# Designing a nanobody against a Brevundimonas response regulator

The site on this Brevundimonas response regulator posed a problem of mixed chemistry: its helices and loops carried nonpolar side chains among aspartates and arginines. A binder had to cover the nonpolar surface without leaving charged groups cut off from both water and a partner. All structures and binding outcomes here were computed, and none was measured.

Target sequence: MDLTTLPLTTSSAERWAGPCDGTSRRAELPWSLDVLAVDDDAADTALIMEILRRHPRVRDVISSLTPEDALYRLAKRGFHPNLVLLDLNMPKVNGFTFLKALRQVPWLRRTPVVMLTTSRHPHDLERAHETDIMRYMVKPDSFDEMELRINGVIRQLVVRS

Starting nanobody: QVQLQESGGGLVQPGGSLRLSCAASGSSFSDLTFGWYRQDPGKGRELVALISSRGRTLYAGSVKGRFTISRDNAKNTVYLEMSSLKPEDTAVYYCNAIEFDGGRLGKHFWGQGTQVTVSS

Predicted starting complex, target first:
Amino acid sequence: MDLTTLPLTTSSAERWAGPCDGTSRRAELPWSLDVLAVDDDAADTALIMEILRRHPRVRDVISSLTPEDALYRLAKRGFHPNLVLLDLNMPKVNGFTFLKALRQVPWLRRTPVVMLTTSRHPHDLERAHETDIMRYMVKPDSFDEMELRINGVIRQLVVRS
Amino acid sequence: QVQLQESGGGLVQPGGSLRLSCAASGSSFSDLTFGWYRQDPGKGRELVALISSRGRTLYAGSVKGRFTISRDNAKNTVYLEMSSLKPEDTAVYYCNAIEFDGGRLGKHFWGQGTQVTVSS
Repeated sequence: MDLTTLPLTTSSAERWAGPCDGTSRRAELPWSLDVLAVDDDAADTALIMEILRRHPRVRDVISSLTPEDALYRLAKRGFHPNLVLLDLNMPKVNGFTFLKALRQVPWLRRTPVVMLTTSRHPHDLERAHETDIMRYMVKPDSFDEMELRINGVIRQLVVRS
Repeated sequence: QVQLQESGGGLVQPGGSLRLSCAASGSSFSDLTFGWYRQDPGKGRELVALISSRGRTLYAGSVKGRFTISRDNAKNTVYLEMSSLKPEDTAVYYCNAIEFDGGRLGKHFWGQGTQVTVSS
């Protein structure tokens, strides 16, 4: 199995727009992800977006660099994510505070939330165990490890469905 | 709108070191995310390292511990310090700038590339 972990120059739009997606209109796939990524670090966001755009289970990905932008995008018609990747340490509003707001959106009450964050602080881990999230994951500094962890989340979601 | 010029490539022996530089002009340097990519003949470009406007760095597993990306906002320059070079590091290295505003797309800007050759 060739896990293409390094080439990020291949256009994700070509994967979505190619002739082979004639089957996409019929939705022959049993399940597809619409992902919201909320992360204030633009390098992490860029990598996460590239990994997600390449994944065959991912239909749509929207990112927000701030919680305010994320809420604005969630208020727009036509985007109901079924997975949220959420950074904990954001300048104005931390991820736990944002999660509380997120759960006030009616169609997101049950949506899986994964915290993907640089924090290894024991207090954050303990608080995460008391919070309605699917998983708490520490961000690696390696592209390969980041892709492995994100792919693992998606596999877990497929098993649950 | 953003122009990038790489320099510092060359021929080096295995185990040697090089420092690549990427001079940026045009748009505001301090707001951009930068990356280094490399490309072997006949292959696609491989992402090597990223640095965000706030200094967060990320590396390919094959170079982590050997390469260091950094930025100097005062000089509008991004660096790739390369050490313990191996023959498989031989490639054309490209500087990349990303103007990321969230949403579905980022705008990418590319330099012309600089050749790095590692051979005995």

In the starting model, the binder's CDR2 met target D40, D41, A43, D44 and the stretch from P140 to F143, while CDR3 reached target T45, R53 and the strand around S63. Every round mutated the best nanobody so far, called the parent.

## 1. R56N

With R56N in CDR2, predicted affinity was far lower. The arginine had packed against target D41 and D44, formed a salt bridge with D44 and hydrogen-bonded to the P140 backbone. The variant could not be placed reliably, probably because short, neutral asparagine offered neither the reach nor the charge.

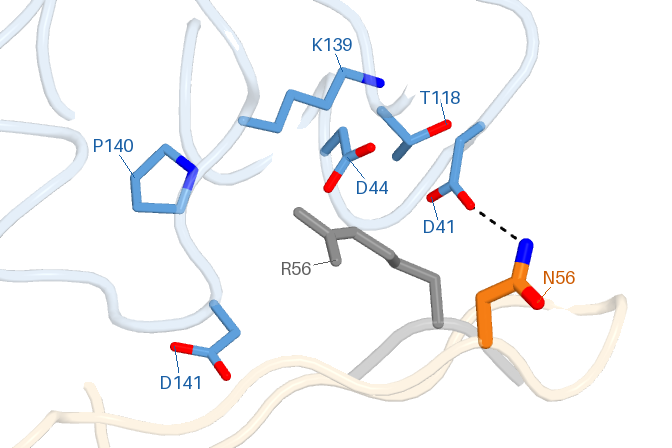
R56N near target D41, D44 and P140, with the old side chain gray, the new one orange and target residues blue. Throughout, dashed lines are the polar contacts of just the one model drawn; only those that persist from model to model count as bonds in the text.

## 2. S52I/R104Y

S52I/R104Y sharply decreased predicted affinity and left no credible pose. In CDR2, S52 had hydrogen-bonded to target D41 and touched A43. In CDR3, R104 had paired with target D60 and lain against I62. Losing either the hydroxyl or the charge could have been responsible.

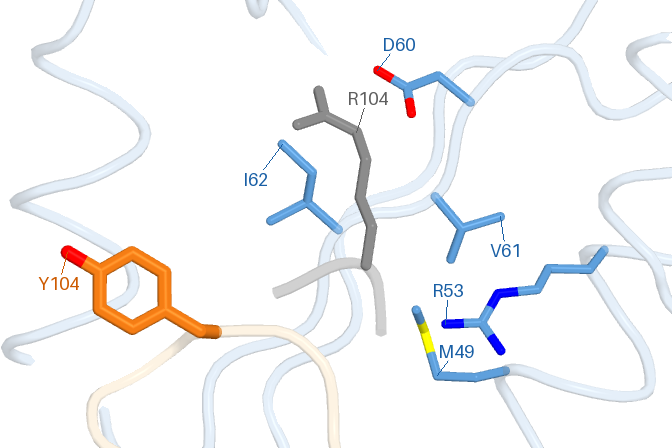
R104Y laid onto the parent's pose, near target R53, D60 and I62.

## 3. L50P

The modelled interface deteriorated badly with L50P. This CDR2 leucine had rested against target F143, and the proline variant had no dependable binding geometry. Proline may have both removed nonpolar contact and distorted the strand supporting the loop.

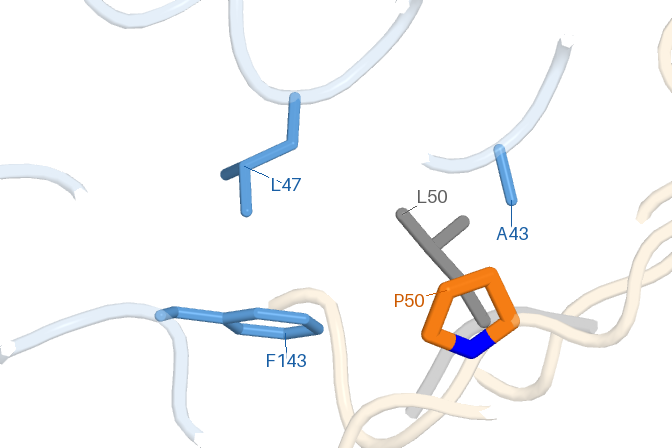
L50P beside target A43, L47 and F143.

## 4. I51P/L58Q/R104I/G106T

I51P/L58Q/R104I/G106T gave much lower predicted affinity and no trustworthy pose. Binder L58, in CDR2, had nestled among target A43, L47, D141 and F143, a largely nonpolar setting that probably suited glutamine poorly. R104 also lost the charge it had offered target D60, while I51 had only grazed the target and G106 had no lasting contact. No single mutation could be blamed.

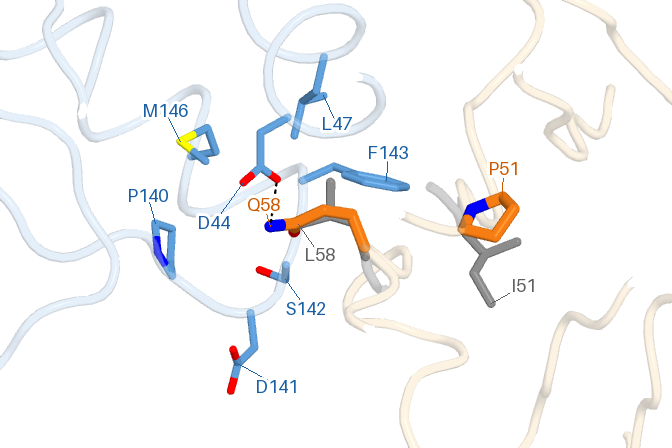
L58Q and I51P, with target L47, D141 and F143.

## 5. G102F

G102F in CDR3 increased predicted affinity, and the variant became the parent. Glycine had brushed target S63, L65 and R73, whereas phenylalanine only skimmed D69, but the pose shifted. Binder G103 traded hydrogen bonds with target S63 for one with the L65 backbone, R104 gained a salt bridge to target D69, and F100 left target T45. The benefit plausibly came from this rearrangement.

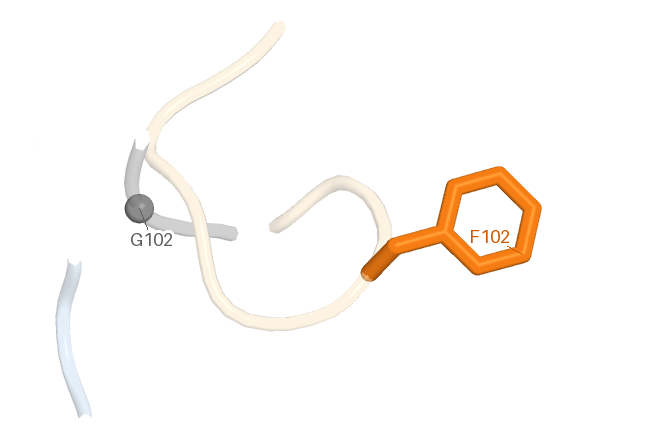
G102F, with the old binder laid onto the new pose and no target residue close enough to draw.

## 6. L50D

Predicted affinity fell steeply with L50D, and no convincing complex emerged. The leucine had covered target A43 and F143, where burying a carboxylate would be costly. Together with L50P, this suggested a need for a nonpolar side chain on an undistorted backbone.

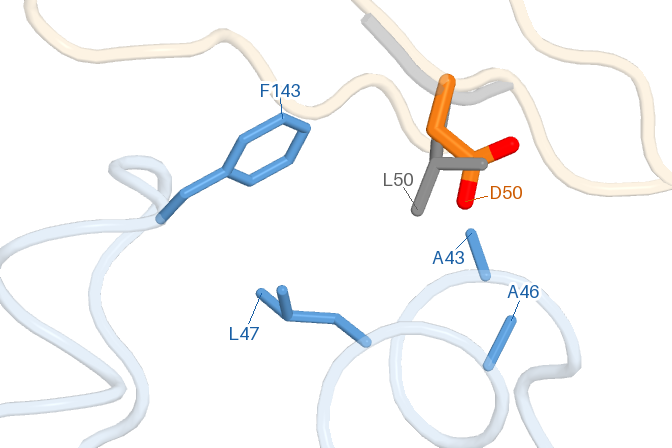
L50D laid onto the parent's pose, near target A43, A46, L47 and F143.

## 7. F102Y/L105Y

The CDR3 pair F102Y/L105Y lowered predicted affinity. The Y102 backbone hydrogen-bonded to target R73, and Y105 lay against target R53, whereas leucine had covered A42, T45 and A46. These contacts apparently did not make up for losing the links from binder G103 and R104 to target L65 and D69.

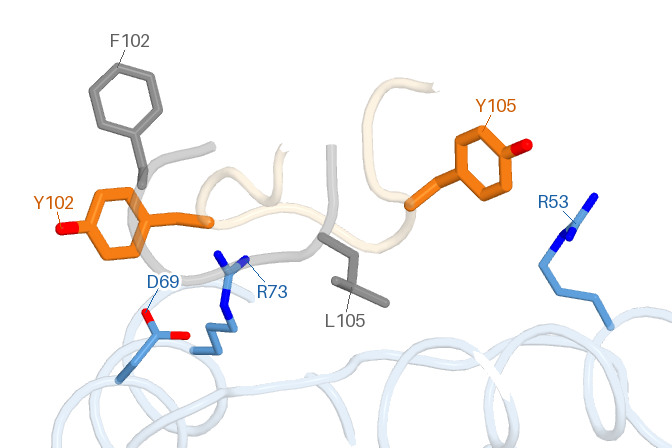
L105Y and F102Y near target R53, D69 and R73, with the old binder laid onto the new pose.

## 8. R54K/L105P

With R54K/L105P the modelled interface improved, and both mutations were carried forward. In CDR2, lysine preserved the salt bridge to target D40. In CDR3, proline gave up leucine's helix contacts and only grazed target R73. Binder L50, F100 and F102 gained packing against target A46, T45 and E68, respectively, although the links from G103 and R104 to target L65 and D69 disappeared. Proline may have reshaped the loop, but neither mutation was tested alone.

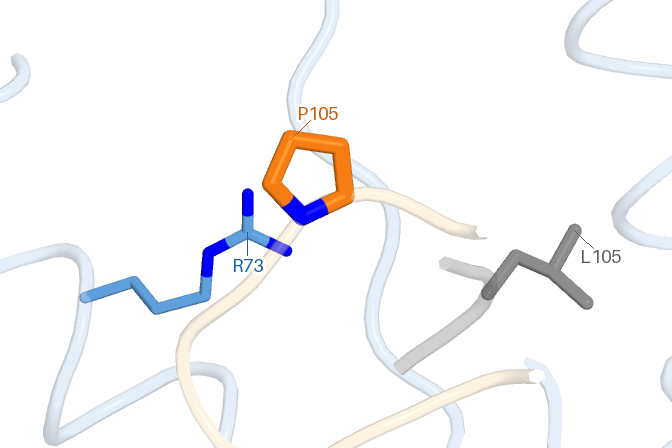
L105P near target R73, with the old binder laid onto the new pose.

## 9. T33I

T33I in CDR1 greatly decreased predicted affinity. Threonine had fitted against target A42 and A43, and the variant found no reliable pose. The bulkier isoleucine may have crowded this close approach, or the hydroxyl may have mattered.

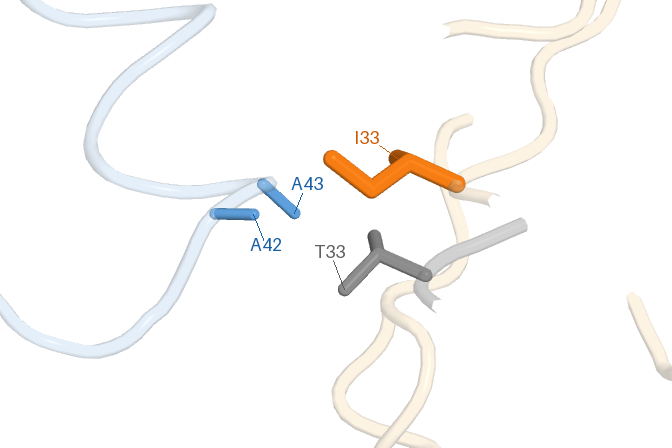
T33I beside target A42 and A43.

## 10. E99R/F102N/R104P/G106S

Predicted affinity was lower for E99R/F102N/R104P/G106S, all in CDR3. The parent's F102 ring had spanned target E68, D69 and Y72, but asparagine reached only D69, and binder L50 lost target A46. The other three new residues made no lasting contact. Reduced packing was a plausible cause, though not an isolated one.

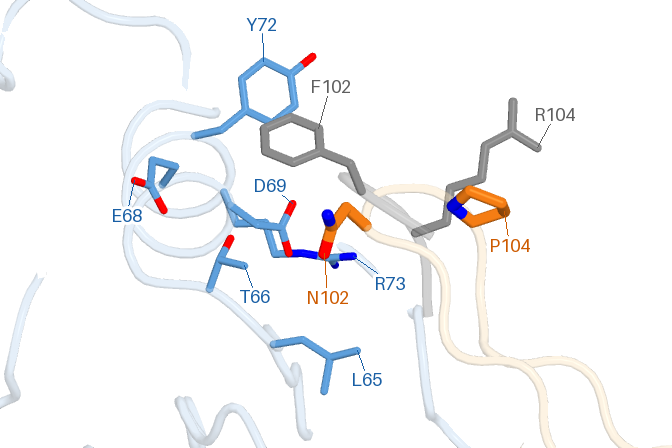
F102N and R104P, with target E68, D69, Y72 and R73.

## 11. F102I

F102I caused a large deterioration of the modelled interface. Isoleucine kept target D69 but lost E68 and Y72. Binder L50 again left target A46, although K54 gained a hydrogen bond to the target D40 backbone. Nonpolar character alone seemed unable to replace a broad, flat ring.

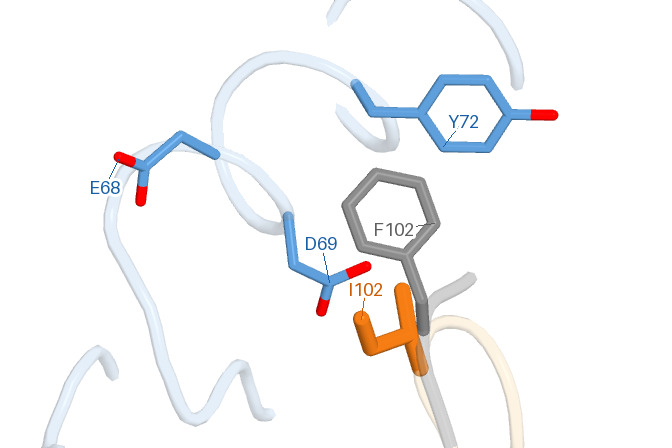
F102I beside target E68, D69 and Y72.

## 12. K107E

K107E left predicted affinity essentially unchanged, and the parent was retained. Neither side chain at this CDR3 position engaged the target steadily, which probably explained why charge reversal was tolerated.

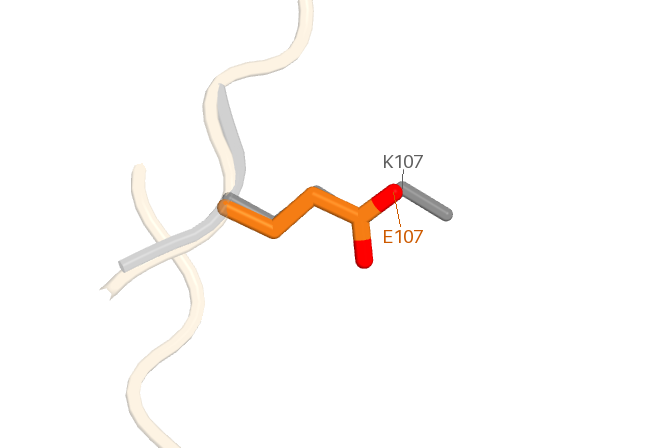
K107E, with no target residue close enough to draw.

## 13. R56L/P105I

R56L/P105I made predicted affinity far lower, with no dependable pose. Leucine could not reproduce the arginine's bonds to target D44 and P140, while P105 had merely brushed target R73. Round 1 pointed to the lost arginine as the likelier cause, without excluding an effect in CDR3.

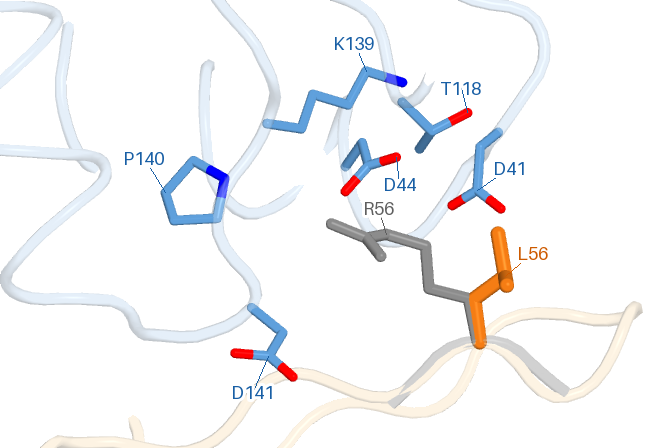
R56L laid onto the parent's pose, near target D41, D44 and P140.

## 14. S28G/F102P

A large decrease in predicted affinity followed S28G/F102P. Position 28, in CDR1, had no stable contact before or after. Proline replaced the ring's packing with glancing contacts to target D69 and R73, and binder L50 lost target A46. This echoed F102I, although S28G could have contributed.

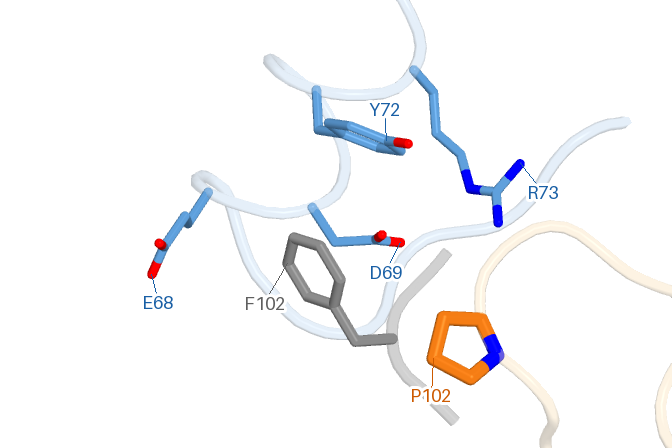
F102P beside target E68, D69, Y72 and R73.

## 15. G55L

Predicted affinity was higher with G55L in CDR2, which joined the parent. Neither glycine nor leucine touched the target consistently, so the contacts did not explain the gain.

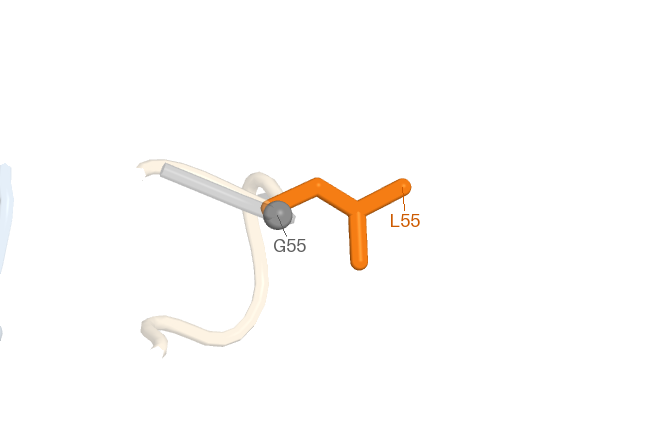
G55L, with no target residue near enough to show.

## 16. R104Q

After R104Q, predicted affinity stayed about level, and the mutation was not kept. Arginine had grazed target R73, and glutamine skimmed D69 and R73. In this pose, the positive charge appeared dispensable.

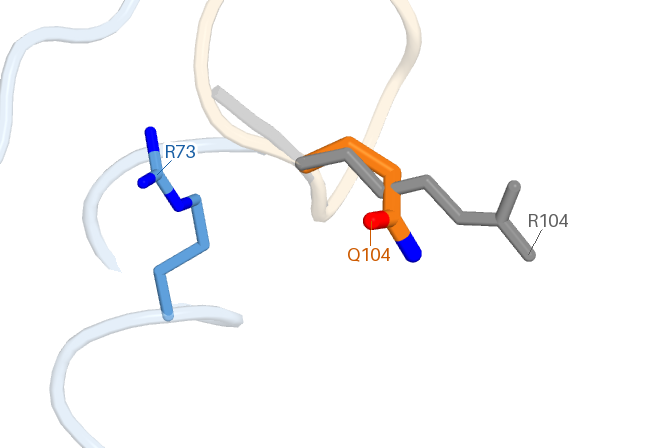
R104Q near target R73.

## 17. F102K

The modelled interface deteriorated with F102K. Lysine only brushed target D69 and R73, forming no salt bridge despite the nearby acids, and binder G103 lost a backbone hydrogen bond to target D69. The ring's packing across target E68, D69 and Y72 was apparently worth more than a complementary charge.

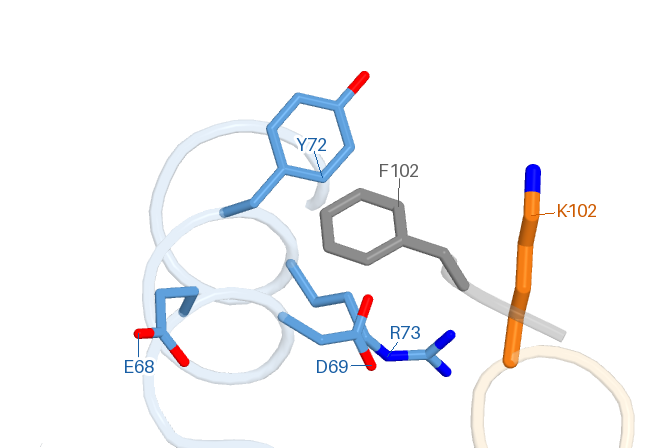
F102K beside target E68, D69, Y72 and R73.

## 18. S28G/S53D/R104E/K107E

S28G/S53D/R104E/K107E increased predicted affinity, and all four mutations were kept. Where arginine had hardly made contact, E104 formed salt bridges with target R53 and R73 and packed against S63. In CDR2, D53 lightly touched target A42, while G28 and E107 had no steady partners.

The pose also shifted. The backbones of binder F102 and G103 gained hydrogen bonds to target R73 and S63, and P105 settled against target A46. Binder F102 left target E68 and D69, and L50 left target L47. Since glutamine at 104 had changed little, the new charge pairing was the likeliest explanation, but R104E was never tested alone.

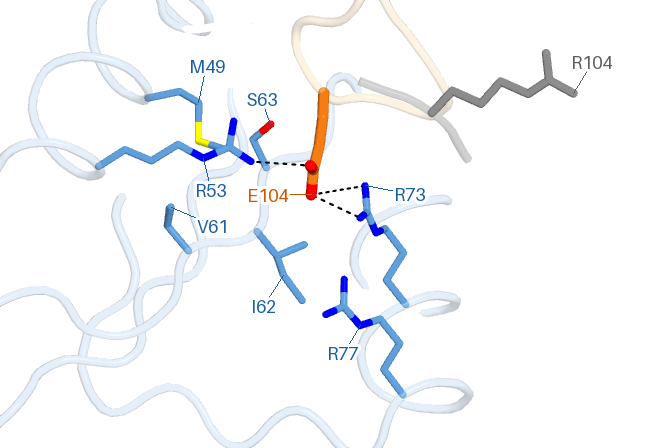
R104E near target R53, S63 and R73, with the old binder laid onto the new pose.

## The final design

The best design came from round 18 and carried S28G/S53D/R54K/G55L/G102F/R104E/L105P/K107E. Its interface was modelled with confidence, and its predicted affinity was far higher than the starting nanobody's.

Final sequence: QVQLQESGGGLVQPGGSLRLSCAASGSGFSDLTFGWYRQDPGKGRELVALISDKLRTLYAGSVKGRFTISRDNAKNTVYLEMSSLKPEDTAVYYCNAIEFDFGEPGEHFWGQGTQVTVSS

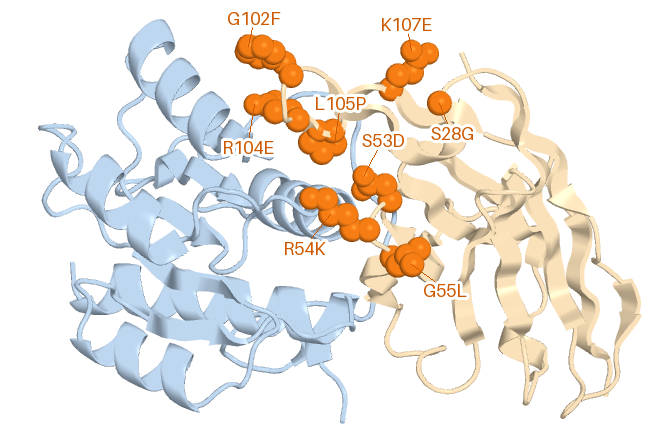
The whole final complex, with the target pale blue, the binder pale orange and side chains that differ from the start as orange spheres.

## What the predictions favored

The predictions favored an interface anchored by CDR2. Its polar part placed a positive side chain at 54 against target D40, serine at 52 against target D41, and arginine at 56 against target D44 and P140. Its nonpolar part gathered binder L47, L50, L58 and A60 around target F143, with Y59 pairing backbone to backbone and the compact T33 meeting target A43.

In CDR3, the favored design packed F100 and P105 against the helix bearing target T45 and A46, and offered an acid at 104 to target R53 and R73. Phenylalanine was preferred at 102 in every comparison, although its contacts depended on the pose. Leucine at 55, in CDR2, helped for reasons the contacts did not reveal.

The models argued against replacing binder R56, putting proline or a negative charge at 50, enlarging T33 to isoleucine, or giving up the ring at 102.